Designing an antibody Fv against UPF0235 protein S225a_22320

How can one binder cover nonpolar side chains while also satisfying the acids and bases around them? That is the problem posed by this site on UPF0235 protein S225a_22320 from Candidatus Brocadiales, a surface of strands and loops where isoleucine and phenylalanine lie among charges of both signs.

Target sequence: MIIIREVDGGVIVSVKVQPNASKDRVVGMHADQIKIAVTVAPEKGKANKAVIKVLSRLLGIKNSDIQIISGETSRDKKVFIKNISEEDINRVI

Starting design: VH: QVQLLESGAVLARPGTSVKISCKASGFTLTDYTMHWVKQRPGQGLEWIGGNNPRKGKTMYDPKFQGRVTITADTSTSTVFMELSSLRSEDTAVYYCARDNGLSFDYWGQGTLVTVSS VL: DIQMTQSPSSLSASVGDRVTITCKASQDIENGLSWYQQKPEKAPKSLIYYAARLEDGVPSRFSGSGSGTDYTLTISSLQPEDFATYYCLQQYSSRATFGGGTKVEIK

In silico complex, binder last:
């Protein structure tokens, strides 16, 4: 399964969230997902905001360019990232 | 305050060409694929093509390949569609639309092109 | 080429009815489907993106569902202002394809 799918306008990436971590960061690639650690508990909304912030800092883009499009209440999420290529993701992960 | 403002209605004769415009405001044109969509009177929506500035690509539906040209002028934030060798079946409303990658989220008001002898 | 078969082509319903419109894709489109409402002499309006995501400002009586090849737009309680034609669009391919449309008429 391809973990990064280019669409016209950006990419859709598969993310696995690790809550209750010691710091917010990208852990790495695991299976077919980008694993992201967040310090917050797995509460609705807080983990999602932390995921967006981690990706924003990593890619150097605005929070508004990052949208969770699936799995808002799940550790398994699909995230749309505007105006980013698969190559851009691969450079920083 | 995203807005797509299309050029005015056109009355044209068969065999001629028409070029219509779509001026974008409230966003950076080169961040989005811009599409053109045809709708004949009483008919459904028909995708014509789209210009992707990030990939430097324009894609067309095969039915329009060879008669339609979609271009963009980033200095004026304007997208154009030119349709040549006009026929009566080209009488339609033509919409421009912005593609955010997930949907066509903003549409122009539509440009009526009427082809009559 | 991805073909979108939309059904029904038209329907009549009363205020308060539940309305269901379907689109079937000729291949798996991985939720790369959006729904549009068009009223007479107006531009289409985006209702739903990524199969089930409601656009801002769209009433909650509209919902989208489905996956793979089969997708559904539902209006849970039809209102007079919902008289319109509805279209699905696939964007899984760089060559987008509209469904044929469904005209919804209020009795």
């Amino acid at each position: 399964m391809i973990i990064i799918r280019e669409v016209d306008g950006g990419v859709i990436v598969s993310v696995k969230v690790q809550p209750n971590a010691s710091k917010d960061r990208v852990v790495g690639m695991h299976a077919d997902q980008i694993k992201i650690a967040v310090t917050v508990a797995p509460e609705k909304g807080k983990a999602n905001k932390a995921v967006i912030k981690v990706l924003s800092r990593l890619l150097g883009i605005k929070n508004s360019d990052i949208q969770i499009i699936s799995g808002e209440t799940s550790r398994d999420k699909k995230v749309f990232i505007k105006n980013i290529s698969e190559e851009d993701i691969n450079r920083v992960i | 305050q995203v807005q797509l403002l299309e050029s005015g209605a056109v009355l044209a004769r068969p065999g001629t060409s028409v070029k219509i415009s779509c001026k974008a405001s409230g966003f950076t044109l080169t961040d989005y694929t811009m599409h053109w969509v045809k709708q004949r009177p009483g008919q459904g929506l028909e995708w014509i093509g789209g210009n992707n500035p990030r990939k430097g690509k324009t894609m067309y539906d095969p039915k329009f390949q060879g008669r339609v040209t979609i271009t963009a002028d980033t200095s004026t934030s304007t997208v154009f569609m030119e349709l040549s060798s006009l026929r009566s079946e080209d009488t339609a409303v033509y919409y421009c639309a912005r593609d955010n990658g997930l949907s066509f989220d903003y549409w122009g008001q539509g440009t009526l092109v009427t082809v009559s002898s | 080429d991805i073909q979108m078969t939309q059904s029904p082509s038209s329907l009549s319903a009363s205020v308060g009815d539940r309305v269901t419109i379907t689109c079937k894709a000729s291949q798996d489109i991985e939720n790369g489907l959006s729904w549009y409402q068009q009223k007479p002499e107006k531009a289409p309006k985006s209702l739903i993106y990524y199969a089930a995501r409601l656009e801002d400002g769209v009433p909650s009586r509209f919902s989208g569902s489905g996956s793979g090849t089969d997708y559904t737009l539902t209006i849970s309680s039809l209102q007079p202002e919902d008289f319109a034609t509805y279209y699905c669009l696939q964007q899984y391919s760089s060559r987008a394809t509209f469904g044929g449309g469904t005209k919804v008429e209020i009795k």

All structures and binding outcomes here are computed, not measured. Numbering is sequential along each chain. Antibody residues are marked heavy or light, and all others belong to the target.

At the start, heavy Thr33 and heavy Asn52 hydrogen-bond to target Asp8, while heavy Tyr32 and heavy Arg54 reach Lys82 and Asn83. Heavy Leu102 and light Tyr50 cover Ile69. Salt bridges join light Glu30 to Arg5, light Arg53 to Glu72, and heavy Lys55 to Glu6. Each trial is compared with the working design, the best so far, and its mutations carry forward only if it improves on that design.

1. Is the effect of heavy Y32E/R54T on affinity positive, negative, or null? Prediction: Strongly negative. Heavy Tyr32 in CDR-H1 hydrogen-bonds to Lys82, and heavy Arg54 in CDR-H2 lies against Asn83 and bonds to its backbone. The variant cannot be placed reliably on the target. Shorter side chains may fail to span these gaps, though neither mutation is tested alone.

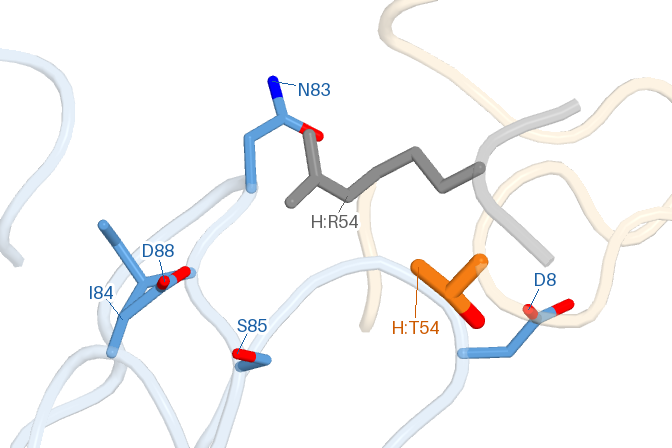
Heavy R54T overlaid on the earlier pose, with the old side chain gray, the new one orange, and target residues including Asp8 and Asn83 blue. The close-ups each come from a single predicted structure, whose polar contacts are dashed; the text follows the consensus of the predictions, so the two can differ.

2. Does light R53K make this antibody a weaker binder? Prediction: Not weaker, just about equivalent. At this CDR-L2 position, lysine rests on Ile69 and pairs with Glu72 as arginine does, suggesting that either long, positive side chain serves. The working design keeps arginine.

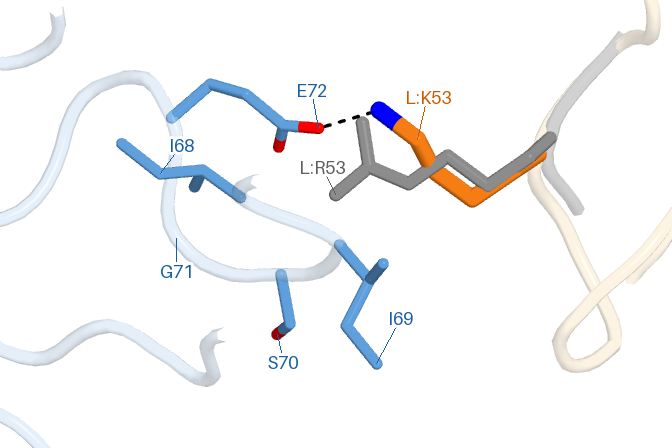
Light R53K beside target Ile69 and Glu72.

3. Would you expect light G32L to loosen the antibody's hold? Prediction: No, it tightens it. Light Gly32 in CDR-L1 has no consistent contact, whereas leucine reaches Val7. The added nonpolar contact plausibly explains the gain. Elsewhere, light Tyr92 gains a hydrogen bond to Arg5, heavy Lys55 loses its salt bridge, and heavy Leu102 leaves Ile69. Light G32L joins the working design.

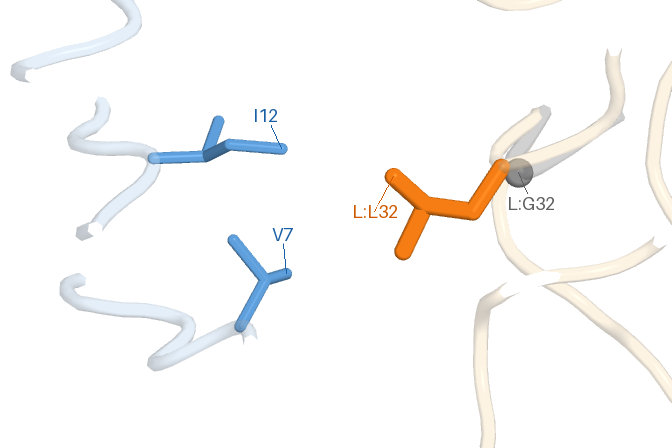
Light G32L with target Val7 and Ile12.

4. Is the effect of heavy R54Y/light R53V on affinity positive, negative, or null? Prediction: Negative. Heavy Tyr54 stays against Asn83 but trades arginine's hydrogen bonds to Asn83 and the Asp8 backbone for bonding to Asp88. Light Val53 only grazes Ile69, giving up the Glu72 salt bridge and hydrogen bonds to the Ile68 and Ile69 backbone. The short, uncharged valine is a likely cause, although both mutations may contribute.

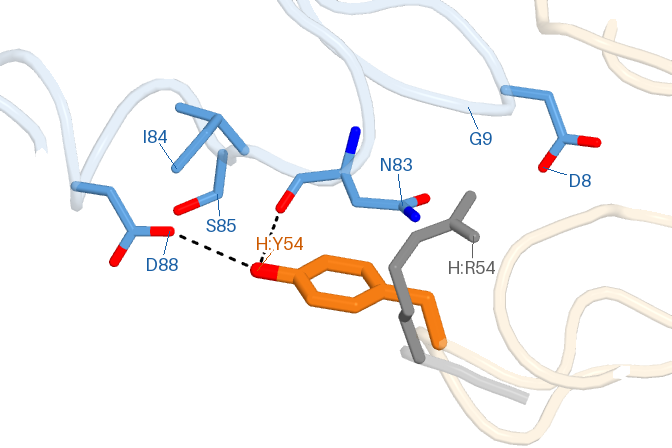
Heavy R54Y among target Asp8, Asn83 and Asp88.

5. Might heavy G101Y/light R53Y make this a weaker binder? Prediction: Yes, far weaker. Heavy Gly101 in CDR-H3 skims Val7, Gly9 and Phe80, so a ring may not fit there. Tyrosine also lacks the charge that light Arg53 offers Glu72. With no dependable model of the complex, both explanations remain inferences.

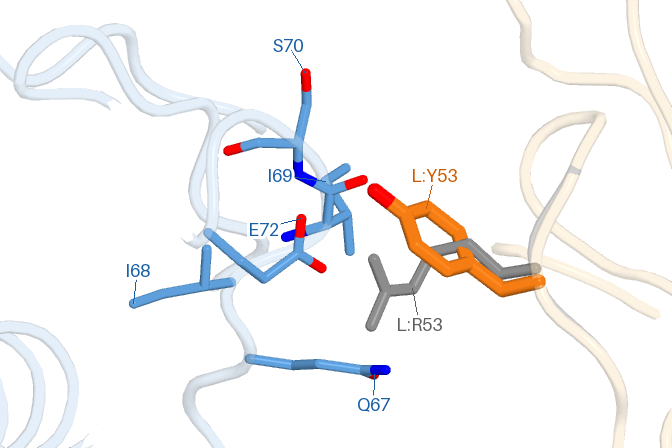
Light R53Y overlaid on the earlier pose near target Ile69 and Glu72.

6. Would you expect heavy R54T/K55H to loosen the hold? Prediction: Yes, it loosens greatly. Heavy Arg54 hydrogen-bonds to Asn83 and the Asp8 backbone, while heavy Lys55 only brushes Glu6, Val7 and Asp8. No clear binding arrangement emerges for the variant, perhaps because CDR-H2 loses both reach and positive charge beside acidic residues.

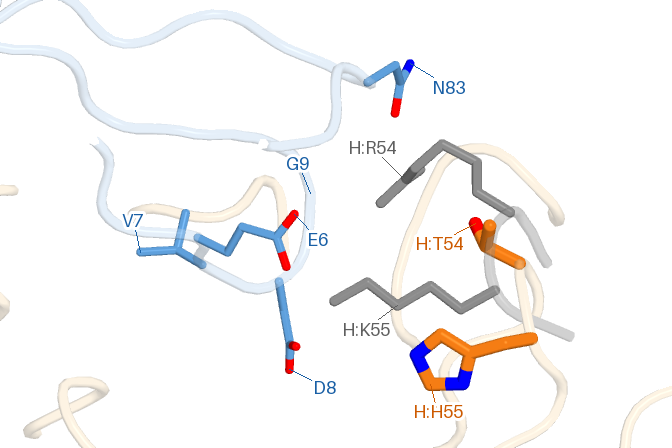
Heavy R54T/K55H with target Glu6, Asp8 and Asn83.

7. Is the effect of heavy R54N/L102F on affinity positive, negative, or null? Prediction: Strongly negative. Heavy Arg54 lies against Asn83 and heavy Leu102, in CDR-H3, against Phe80, but their replacements cannot be located with confidence. Asparagine may be too short, or phenylalanine the wrong shape.

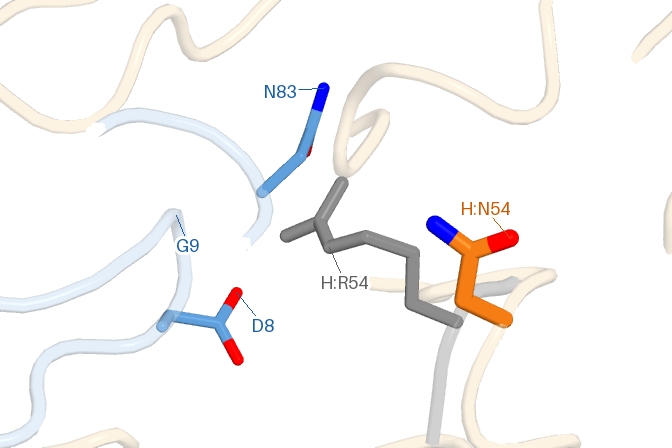
Heavy R54N overlaid on the earlier pose near target Asp8, Gly9 and Asn83.

8. Can you tell whether heavy T33L/D99E weakens binding? Prediction: It does, severely. Leucine lacks the hydroxyl with which heavy Thr33 in CDR-H1 can bond to Asp8. Heavy Asp99 in CDR-H3 already sits near that same acid, and a longer glutamate could increase the repulsion. The variant's placement is too uncertain to confirm either idea.

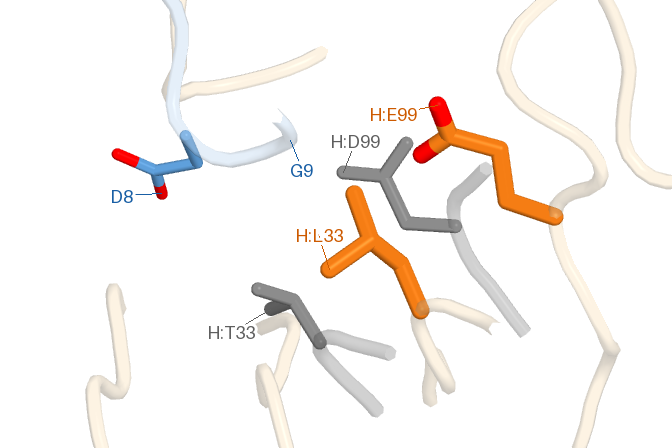
Heavy T33L/D99E beside target Asp8 and Gly9.

9. Would you expect heavy L102V/light Y49I to loosen the hold? Prediction: Yes, it loosens. Heavy Val102 still meets Phe80, but the framework residue light Tyr49, which lies against Gln67 and hydrogen-bonds to it, gives way to an isoleucine that hardly reaches it. Hydrogen bonds from light Arg53 to the Ile69 backbone and from light Tyr92 to Arg5 also disappear. New packing, light Leu32 on Arg5 and light Tyr50 on Ser70, apparently fails to compensate.

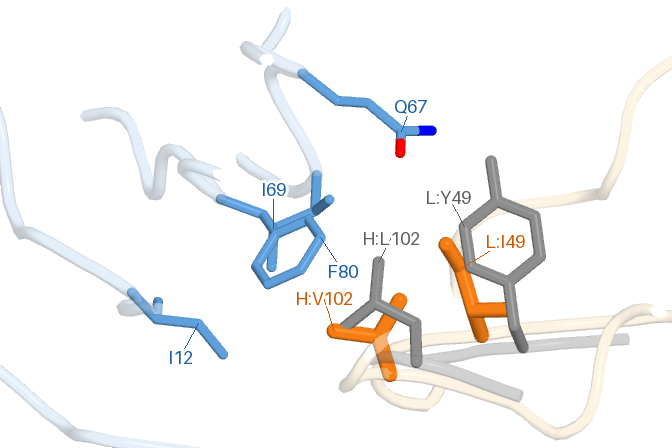
Heavy L102V/light Y49I with target Gln67, Ile69 and Phe80.

10. Is the effect of heavy T30I/light Y92L on affinity positive, negative, or null? Prediction: Strongly positive. Heavy position 30 in CDR-H1 has no lasting contact before or after. Light Leu92 in CDR-L3 rests against Arg5 without tyrosine's hydrogen bond. Meanwhile, heavy Lys55 gains a hydrogen bond to the Asp8 backbone, and light Leu32 shifts from Val7 to Ile12. The interface may settle better, but these contacts do not readily explain so large a gain. Both mutations are kept.

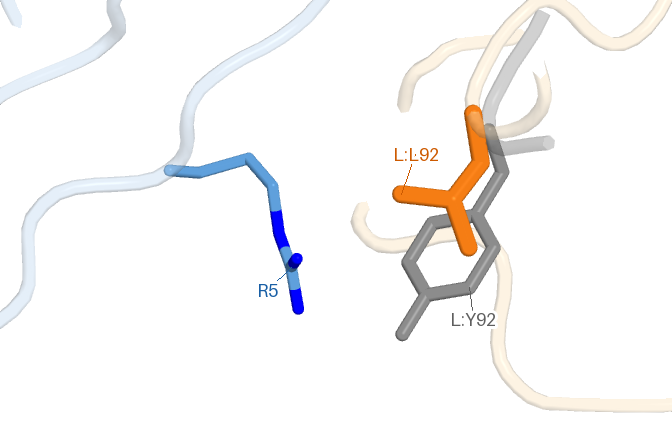
Light Y92L beside target Arg5.

11. Does heavy G56R/light R53K make this a weaker binder? Prediction: No, roughly an equivalent one. Heavy position 56 in CDR-H2 makes no regular contact as either residue. Light Lys53 preserves the Ile69 packing and Glu72 salt bridge, though not arginine's hydrogen bonds to the target backbone, which may therefore be dispensable. Neither mutation is kept.

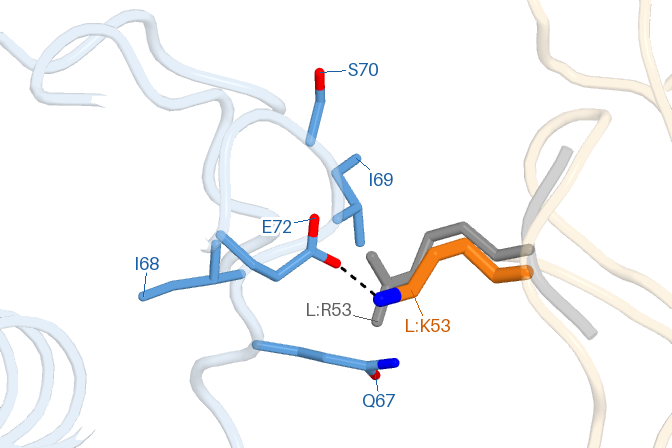
Light R53K with target Ile68, Ile69 and Glu72.

12. Would you expect light E30F/L92F to loosen the hold? Prediction: Yes, by a wide margin. Both phenylalanines lie against Arg5, but its salt bridge with light Glu30 in CDR-L1 is gone. Heavy Lys55 also loses its bond to the Asp8 backbone, while light Leu32 regains Val7. Aromatic contact seems a poor substitute for charge pairing here, though the two mutations are not separated.

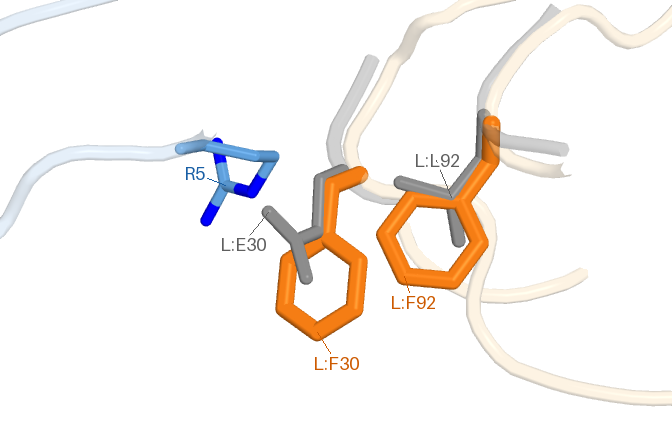
Light E30F/L92F around target Arg5.

13. Is the effect of heavy K55R/light L32Y on affinity positive, negative, or null? Prediction: Strongly negative. In the working design, heavy Lys55 bonds to the Asp8 backbone and light Leu32 sits against Ile12. The variant yields no trustworthy complex. Both replacements are bulkier, so either could crowd its site.

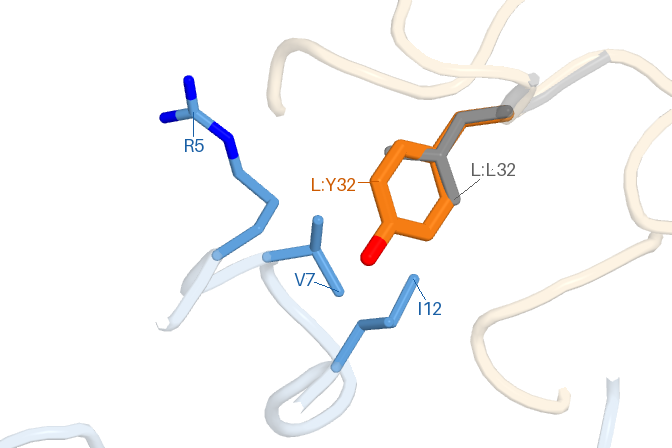
Light L32Y overlaid on the earlier pose near target Arg5, Val7 and Ile12.

14. Might heavy D31G/L102N make this a weaker binder? Prediction: Yes, much weaker. Heavy Asp31 hydrogen-bonds through its backbone to Lys82 and Asn83, and heavy Leu102 now covers both Ile69 and Phe80. The new contacts are unresolved. Glycine may make CDR-H1 too flexible, and polar asparagine probably suits the nonpolar patch poorly.

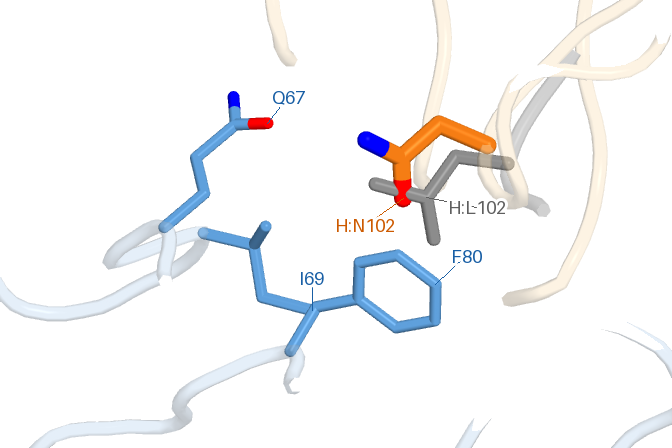
Heavy L102N overlaid on the earlier pose near target Gln67, Ile69 and Phe80.

15. Would you expect heavy G101R/light Q91N to loosen the hold? Prediction: Yes, it loosens sharply. Heavy Gly101 lightly touches Val7, Gly9 and Phe80, and light Gln91 in CDR-L3 just reaches Val7. The variant finds no convincing fit. As with tyrosine earlier, heavy position 101 may lack room for a large side chain, although both trials include another mutation.

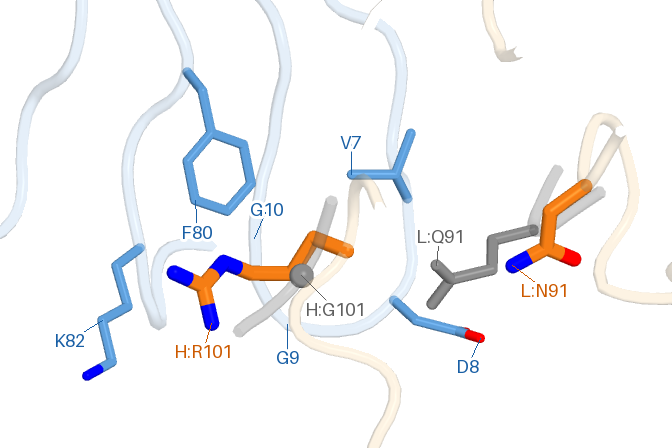
Heavy G101R/light Q91N with target Val7, Gly9 and Phe80.

16. Is the effect of heavy P53L/R54H on affinity positive, negative, or null? Prediction: Positive. Heavy position 53 has no persistent contact as proline or leucine, and heavy His54 lies against Asn83, just as arginine does in the working design. These contacts leave the gain unexplained, though replacing proline might relax CDR-H2. Both mutations are kept.

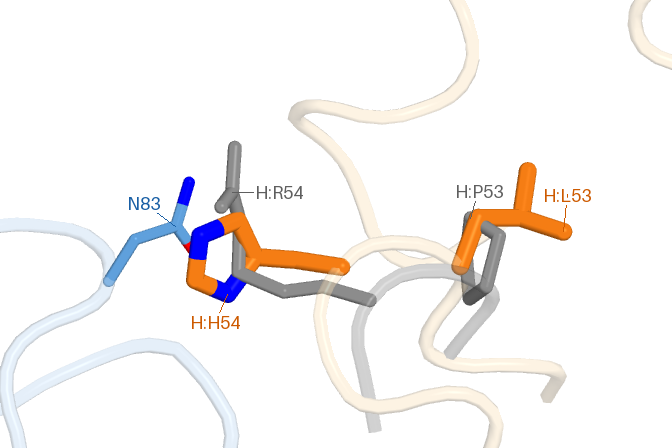
Heavy P53L/R54H beside target Asn83.

The best design overall carries heavy T30I/P53L/R54H and light G32L/Y92L. It is predicted to bind far better than the start, with a confidently modelled interface.

Final design: VH: QVQLLESGAVLARPGTSVKISCKASGFTLIDYTMHWVKQRPGQGLEWIGGNNLHKGKTMYDPKFQGRVTITADTSTSTVFMELSSLRSEDTAVYYCARDNGLSFDYWGQGTLVTVSS VL: DIQMTQSPSSLSASVGDRVTITCKASQDIENLLSWYQQKPEKAPKSLIYYAARLEDGVPSRFSGSGSGTDYTLTISSLQPEDFATYYCLQQLSSRATFGGGTKVEIK

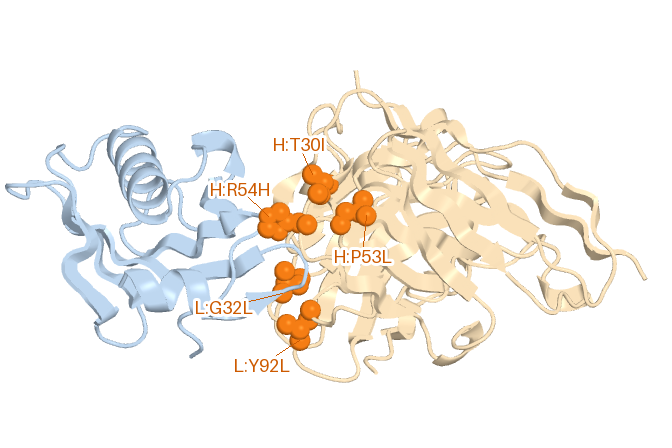
The whole final complex, with the target pale blue, the binder pale orange, and side chains that differ from the start as orange spheres.

What does this target want from a binder? On its strands, the predictions favor medium-sized nonpolar side chains: light Leu32 against Ile12 and heavy Leu102 against Phe80, with light Tyr50 covering Ile12 and Ile69. Around them, they favor an acid at light 30 for Arg5, a long base at light 53 for Glu72, and a tyrosine at light 49 for Gln67.

At the target's loops, the predictions favor hydrogen-bond donors for Asp8, supplied by heavy Thr33, heavy Asn52 and heavy Lys55. Heavy Tyr32, heavy His54 and the backbone of heavy Asp31 engage Lys82 and Asn83. Light Leu32 is the only gain shown in isolation. Light Leu92, against Arg5, is favored together with heavy Ile30, and heavy His54 together with heavy Leu53.

The changes to avoid, all inferred from paired mutations, are large side chains at heavy 101, short polar ones at heavy 54, tyrosine at light 32, departures from leucine at heavy 102, and removal of the charged or hydrogen-bonding partners at light 30, light 49, light 53 and heavy 33.